Biochemist: The target is a bacterial ASCH domain-containing protein: MVAYNFKKQFVPLIEAGLKRQTIRAPRKRHTKPGEAIQLYTGMRTRACRKLVNPDPICISVEPLLMNDELGIKLDDRWLSQNALETLAVADGFSDWESCSRFFETVHGLPFQGVLIKWEPQEDNQ

The starting nanobody, numbered sequentially along its chain, is: QVQLVESGGGLVQAGGSLRLSCAASGRNLSNYALGWFRQAPGKERESVAAISWKIDLTHYADSVKGRFTISRDNSKNTVYLQMNSLKPEDTAVYYCAAIRFPTPPSDPGYSYWGQGTQVTVSS

Predicted starting complex, target first:
Amino acid sequence: MVAYNFKKQFVPLIEAGLKRQTIRAPRKRHTKPGEAIQLYTGMRTRACRKLVNPDPICISVEPLLMNDELGIKLDDRWLSQNALETLAVADGFSDWESCSRFFETVHGLPFQGVLIKWEPQEDNQ
Amino acid sequence: QVQLVESGGGLVQAGGSLRLSCAASGRNLSNYALGWFRQAPGKERESVAAISWKIDLTHYADSVKGRFTISRDNSKNTVYLQMNSLKPEDTAVYYCAAIRFPTPPSDPGYSYWGQGTQVTVSS
């Protein structure tokens, strides 16, 4: 239903099942909890392929604010340093520094968006 | 730069257990995730279990949850897959993989793969 494209560098972690989330800029329609989502790499190219089959299910969509000095705010609370490092690894980065540098380069900081999480659907098809 | 050697595969009856090992040689693994994938004849390769080296972030395929356990020994650069309550559908070649996390912009990450070890579960 809703599809998300991923840069090649995150593909191995998605396929390993270790990256089960993405941070996205606001748009008119993101997925919602309970909805199946499609995960691709190379969308709109000849290299397009689906990364997870069957389609995983969205389990949460949370407002996210990212700031280079304060870290990440989810909903109404700022993450502790340990939670910040854990979230960065879950998102496919080696640490918070690498994560923040990526978002600064791609979107600029401060960054406001959403954190989308999913779970795979393997045995219930 | 990272070489992976799997061991511990073999033939086992349904209900039995095996422990796979994956020894990684080379660099410090702190920026890596390690995991097990499997491929049965005529099927696509699928993720079985994975673990991040720096933190205890794990994943298990639904088909193996409660039966398989991934663990690591940082002092030996080794990851293990304890496989209990084995079923014939677990028959596959099991591959160890090491996935280096990207560090943009200069390091897009990289994946290293072992040669695979056969696991055969007879009914």
């Amino acid at each position: 239903m809703v599809a998300y494209n991923f840069k090649k560098q995150f593909v191995p972690l998605i396929e390993a099942g270790l990256k089960r989330q993405t941070i996205r800029a606001p748009r008119k329609r993101h997925t919602k909890p309970g909805e199946a989502i499609q995960l691709y790499t190379g969308m709109r190219t000849r290299a397009c392929r689906k990364l997870v089959n069957p389609d995983p299910i969205c389990i949460s969509v949370e407002p996210l604010l990212m700031n280079d000095e304060l870290g990440i705010k989810l909903d109404d609370r700022w993450l502790s340093q340990n939670a910040l490092e854990t979230l960065a690894v879950a998102d496919g980065f080696s640490d918070w520094e690498s994560c923040s540098r990526f978002f600064e380069t791609v979107h600029g900081l401060p960054f406001q968006g959403v954190l989308i999480k999913w779970e795979p659907q393997e045995d219930n098809q | 730069q990272v070489q992976l050697v799997e061991s511990g595969g073999g033939l086992v009856q349904a209900g039995g257990s095996l422990r796979l090992s994956c020894a990684a040689s080379g660099r410090n693994l702190s920026n890596y995730a390690l995991g097990w994938f499997r491929q049965a004849p005529g099927k696509e390769r699928e993720s079985v279990a994975a673990i991040s080296w720096k933190i205890d972030l794990t994943h298990y395929a639904d088909s193996v949850k409660g039966r398989f356990t991934i663990s690591r020994d940082n002092s030996k650069n080794t990851v293990y897959l304890q496989m209990n309550s084995l079923k014939p559908e677990d028959t596959a070649v099991y591959y160890c993989a090491a996935i280096r996390f990207p560090t943009p912009p200069s390091d897009p990450g990289y994946s290293y793969w072992g040669q695979g070890t056969q696991v055969t579960v007879s009914s």

Structural biologist: All structures and binding changes here are computed predictions, not measurements.

Biochemist: The first candidate pairs Ser52Tyr in CDR2 with Ile99Leu in CDR3. What happens?

Structural biologist: Ser52 grazes the target's Leu18 and Val89, while Ile99 packs against its Pro12 and Leu13. The pair ranks far worse, with no reliable pose. Tyrosine may be too bulky, but either mutation could be responsible.

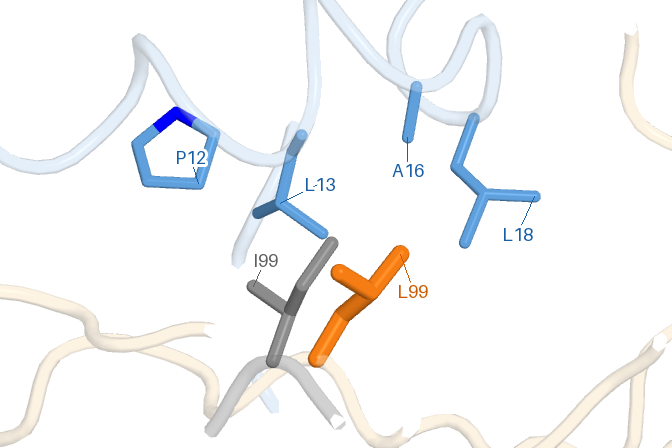
Ile99Leu near Pro12, Leu13 and Leu18, with the old side chain gray, the new one orange and target residues blue. These views use one predicted model apiece and draw its polar contacts as dashes; the text follows the consensus of the predictions, so the two can differ.

Biochemist: What about Lys54Arg and Leu57Ile in CDR2?

Structural biologist: Lys54 hydrogen-bonds to the target's Ser94 backbone, and Leu57 rests on its Val89 and Ala90. Together the mutations are predicted to be strongly deleterious. Both are conservative, yet the placement becomes too uncertain to suggest why.

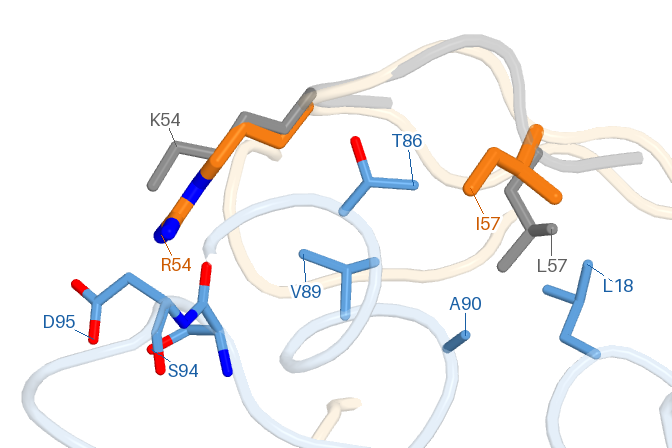
Leu57Ile and Lys54Arg, laid onto the earlier pose, near the target's Val89, Ala90 and Ser94.

Biochemist: And Leu57Met with Phe101Trp and Ser111Ile in CDR3?

Structural biologist: Phe101 lies against the target's Leu13, Val89, Phe93 and Ser94, Ser111 skims its Pro12, and Leu57 sits as before. This ranks worse. On the target, Met57 shifts to Leu18, Ile111 meets Pro12, and Trp101 adds Gly92 and a hydrogen bond to Val89's backbone. These gains leave the decline unexplained.

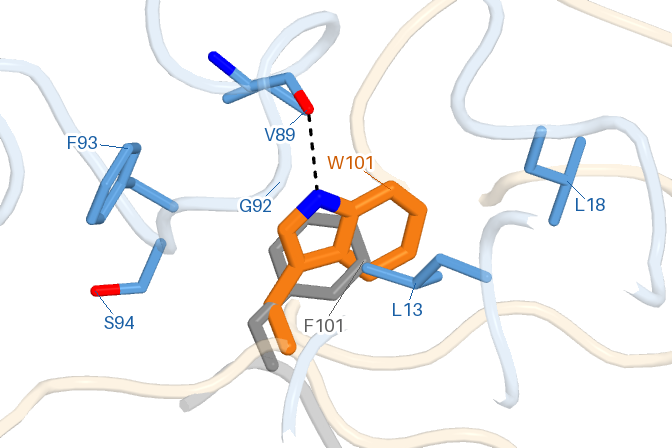
Phe101Trp beside the target's Leu13, Val89 and Phe93.

Biochemist: How do Ser52Gly, Leu57Glu and CDR3's Pro108Arg fare?

Structural biologist: Ser52 and Leu57 both face the target's Val89, and Pro108 brushes its Gln9. The candidate ranks far worse and has no dependable pose. Glutamate may suit that hydrophobic surface poorly, though it isn't tested alone.

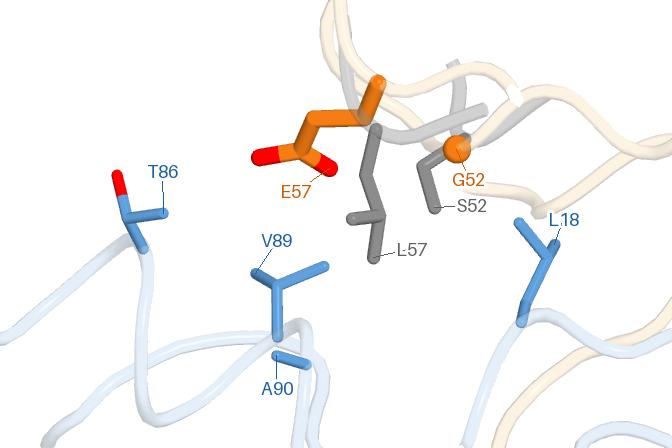
Leu57Glu and Ser52Gly, overlaid on the earlier pose, near the target's Leu18, Val89 and Ala90.

Biochemist: What of Pro102Val and Ser111Val in CDR3?

Structural biologist: Pro102 packs against the target's Gln9 and Phe10, while Ser111 just reaches its Pro12. This ranks far better and becomes the current lead. Val102 keeps those contacts, adds the target's Phe93, and pairs backbone to backbone with its Gly92 and Ser94. Unlike proline, valine has a backbone NH to donate, which may help. Val111 makes no steady contact, but its contribution can't be excluded.

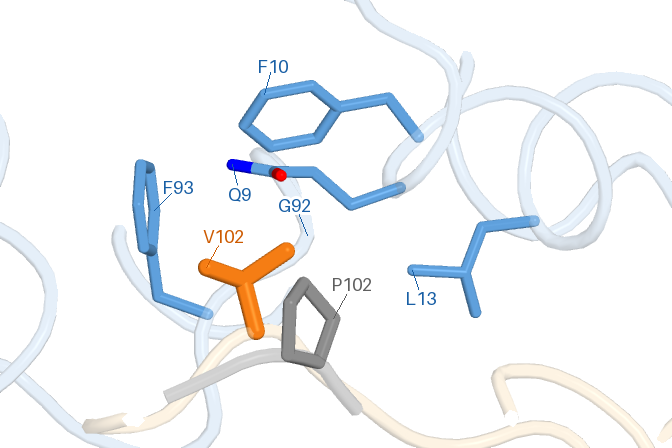
Pro102Val among the target's Gln9, Phe10, Gly92 and Phe93.

Biochemist: On that background, what do Ala50Leu and Leu57Ile do in CDR2?

Structural biologist: In the current lead, both original residues touch the target's Leu18. The pair is predicted to be deleterious. Leu50 adds the target's Ala16, while Ile57 trades Leu18 for Val89. Perhaps Leu18 fits the original shapes more comfortably.

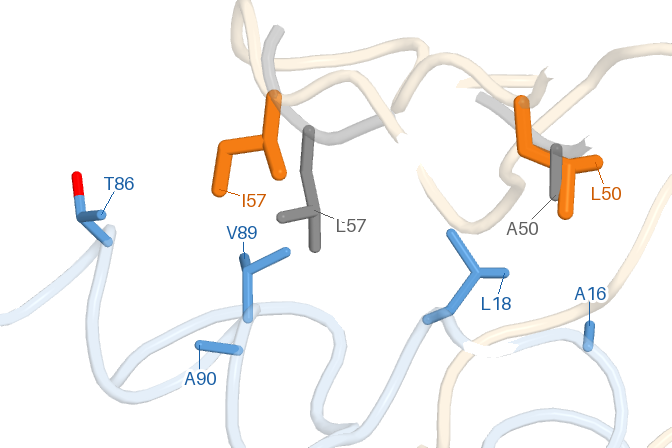
Leu57Ile and Ala50Leu near the target's Ala16, Leu18 and Val89.

Biochemist: And Ala33Thr in CDR1 with His59Ser in CDR2?

Structural biologist: Ala33 grazes the target's Leu18; His59 rests on its Gly17 and hydrogen-bonds to its Arg20. This candidate ranks worse. Thr33 packs against Leu18, and Ser59 keeps Gly17 but bonds to the target's Ala16 backbone instead. Histidine's ring may fit this loop better.

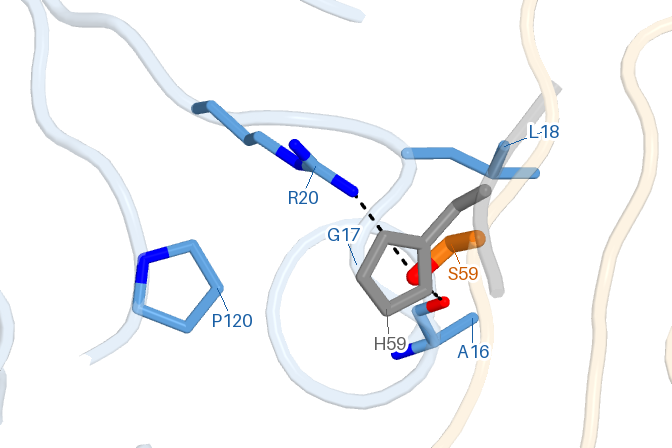
His59Ser beside the target's Ala16, Gly17 and Arg20.

Biochemist: How about Ala50Ser, Lys54Glu and CDR3's Tyr110Arg?

Structural biologist: Their starting partners on the target are Leu18, the Ser94 backbone and Gln9, respectively. The predicted effect is strongly deleterious. Ser50 keeps Leu18 and hydrogen-bonds to the target's Ala16 backbone, but Glu54 and Arg110 lose steady contact. Glutamate cannot donate lysine's hydrogen bond, which plausibly contributes.

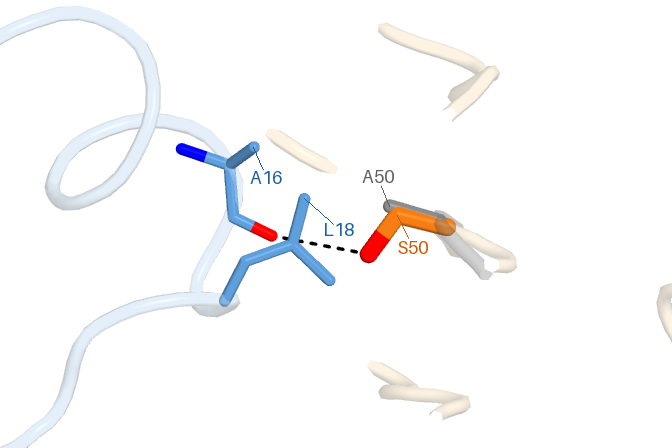
Ala50Ser next to the target's Ala16 and Leu18.

Biochemist: What comes of Arg100Lys, Pro104Ser and Ser106Ala, all in CDR3?

Structural biologist: Arg100 skims the target's Leu13, Pro104 leans on its Ser98, and Ser106 has no steady partner. The trio is predicted to be beneficial and becomes the current lead. Lys100 and Ala106 gain no contacts, but Ser104's backbone hydrogen-bonds to the target's Gln9. The binder's Val102 and Pro105 also reach the target's Phe102, suggesting that the loop settles differently.

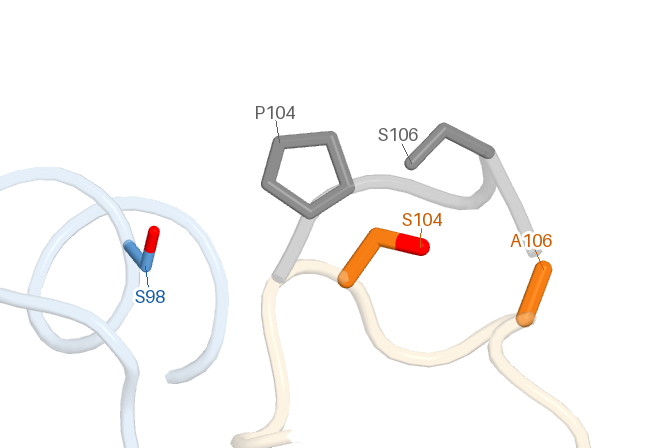
Pro104Ser and Ser106Ala with the target's Ser98.

Biochemist: Then Ser52Met with Phe101Leu?

Structural biologist: Ser52 lightly touches the target's Val89, and Phe101 covers its Leu13, Val89 and Gly92 through Ser94. This ranks better, so both mutations enter the current lead. Met52 packs against the target's Leu18 and Val89. Leu101 releases Val89 and gains a hydrogen bond from its backbone to Ser94. The smaller leucine may make room for methionine, although the binder's Phe37 and Ser47 lose the target's Ala16.

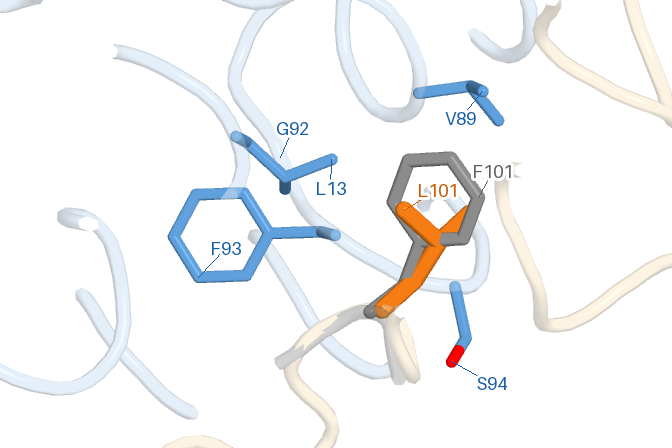
Phe101Leu among the target's Leu13, Val89, Phe93 and Ser94.

Biochemist: What about Thr58Ser in CDR2 with Ser104Gly?

Structural biologist: Thr58 brushes the target's Leu18 and Arg20, while Ser104 has its backbone bond to Gln9. The prediction is neutral, and the current lead stays. Ser58's backbone bonds to Arg20, and Gly104 retains the Gln9 bond, which apparently needs no serine side chain.

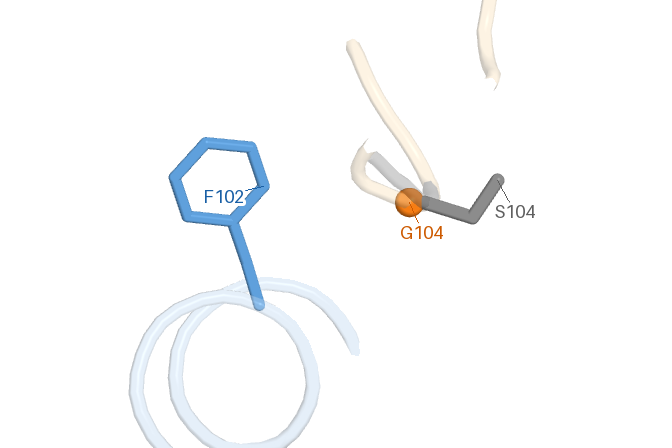
Ser104Gly with the target's Phe102.

Biochemist: And His59Tyr with Ile99Trp?

Structural biologist: His59 now contacts the target's Ala16 and Gly17, and Ile99 its Pro12 and Leu13. The combination ranks worse. Tyr59 keeps only Gly17, Trp99 extends to Ala16, and the binder's Lys54 and Leu57 lose the target's Val89 and Leu18, respectively. The larger rings may displace CDR2.

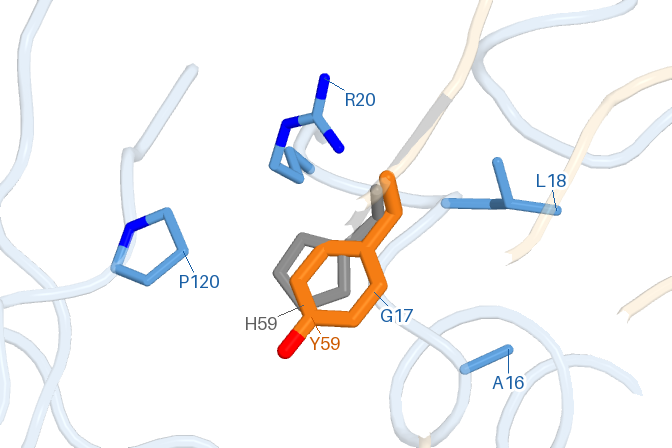
His59Tyr near the target's Ala16, Gly17 and Arg20.

Biochemist: How does Asn31Gly in CDR1 do with Gly109Gln in CDR3?

Structural biologist: Asn31 rests on the target's Ser94, and Gly109 grazes its Gln9 and Pro12. The candidate ranks about the same and isn't kept. Gly31 nearly loses Ser94, while Gln109 packs against Pro12 and hydrogen-bonds to the target's Lys8 backbone. The changes may offset each other.

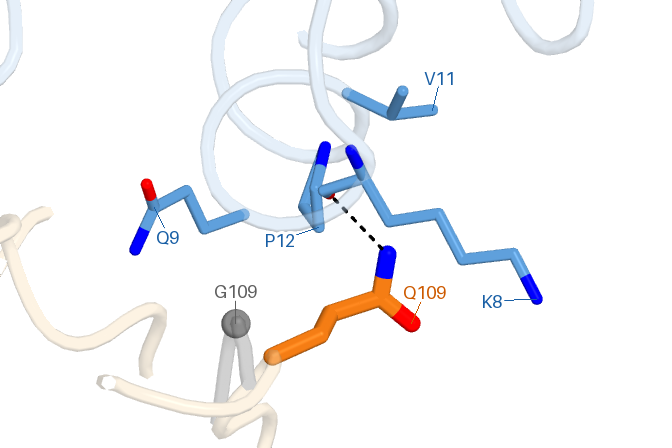
Gly109Gln beside the target's Lys8, Gln9 and Pro12.

Biochemist: What about Leu101Ile and Thr103Ile in CDR3?

Structural biologist: Leu101 contacts the target's Leu13 and Gly92 through Ser94, bonding to Ser94 through its backbone. Thr103 skims the target's Ser94 and Ser98. This ranks far worse. Ile103 stays peripheral, but Ile101 loses Leu13, Gly92 and the hydrogen bond, and CDR2 sheds contacts with the target's Thr86, Val89 and Ala90. Isoleucine branches nearer the backbone, which may spoil the fit at 101.

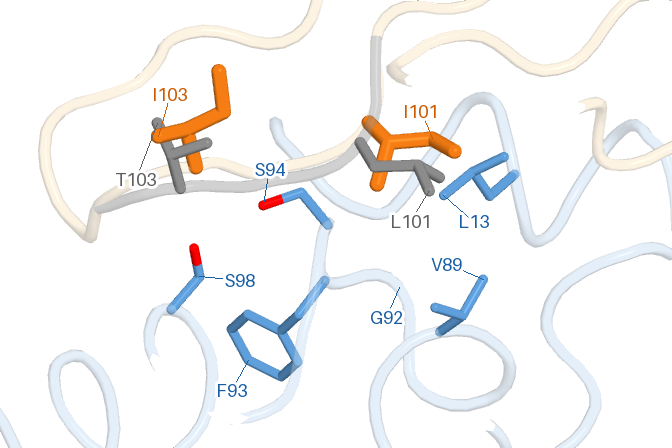
Leu101Ile and Thr103Ile near the target's Leu13, Phe93, Ser94 and Ser98.

Biochemist: And Ala50Thr, Leu101Phe and CDR3's Asp107Ser?

Structural biologist: Ala50 touches the target's Leu18, Leu101 sits as just described, and Asp107's backbone hydrogen-bonds to the target's Gln9. The set is predicted to be deleterious. Thr50 bonds to the target's Ala16 backbone, and Phe101 regains its Val89. However, the backbone bonds from binder positions 101, 104 and 107 disappear, probably outweighing those gains.

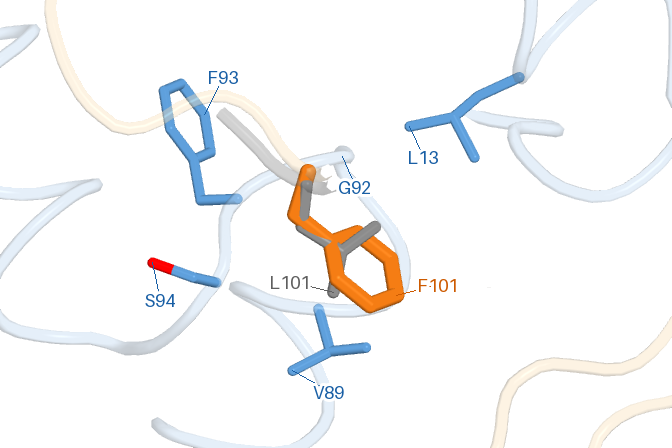
Leu101Phe among the target's Leu13, Val89, Phe93 and Ser94.

Biochemist: Which design comes out best overall?

Structural biologist: The one carrying Ser52Met, Arg100Lys, Phe101Leu, Pro102Val, Pro104Ser, Ser106Ala and Ser111Val. It ranks far better than the start, with a confidently predicted interface: QVQLVESGGGLVQAGGSLRLSCAASGRNLSNYALGWFRQAPGKERESVAAIMWKIDLTHYADSVKGRFTISRDNSKNTVYLQMNSLKPEDTAVYYCAAIKLVTSPADPGYVYWGQGTQVTVSS

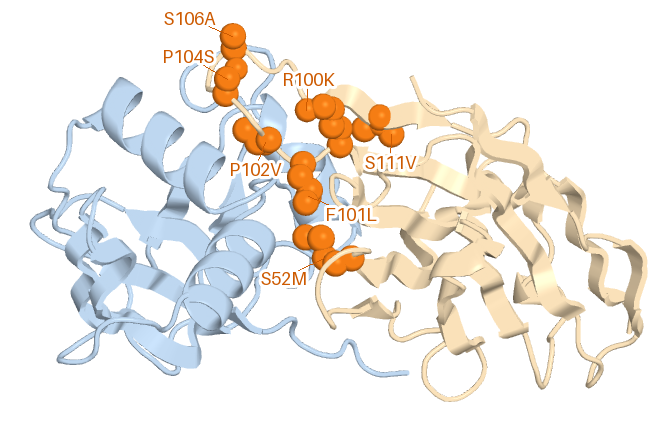
The final complex, target pale blue and binder pale orange, with side chains that differ from the start as orange spheres.

Biochemist: What does this target want from a binder?

Structural biologist: The predictions favor medium-sized hydrophobic side chains combined with backbone hydrogen bonds. In CDR3, Ile99 covers the target's Pro12 and Leu13, Leu101 and Val102 pack around its Phe93 and bond to its Gly92–Ser94 loop, and Pro105 rests on its Phe102. The binder's backbone at 104 and 107 holds the target's Gln9.

In CDR2, they favor a small Ala50, flexible Met52, and aliphatic Ile55 and Leu57 over the surface formed by the target's Leu18, Thr86, Val89 and Ala90. Lys54 donates a hydrogen bond to the target's Ser94 backbone, and His59 lies against its Ala16 and Gly17.

Mutations always come in groups here, so individual preferences remain inferences. With that caveat, the predictions disfavor large aromatics at binder positions 52, 59, 99 and 101, isoleucine at 57 or 101, glutamate at 54 or 57, and enlarging Ala50. Above all, they favor keeping CDR3's backbone hydrogen bonds over simply adding contacts.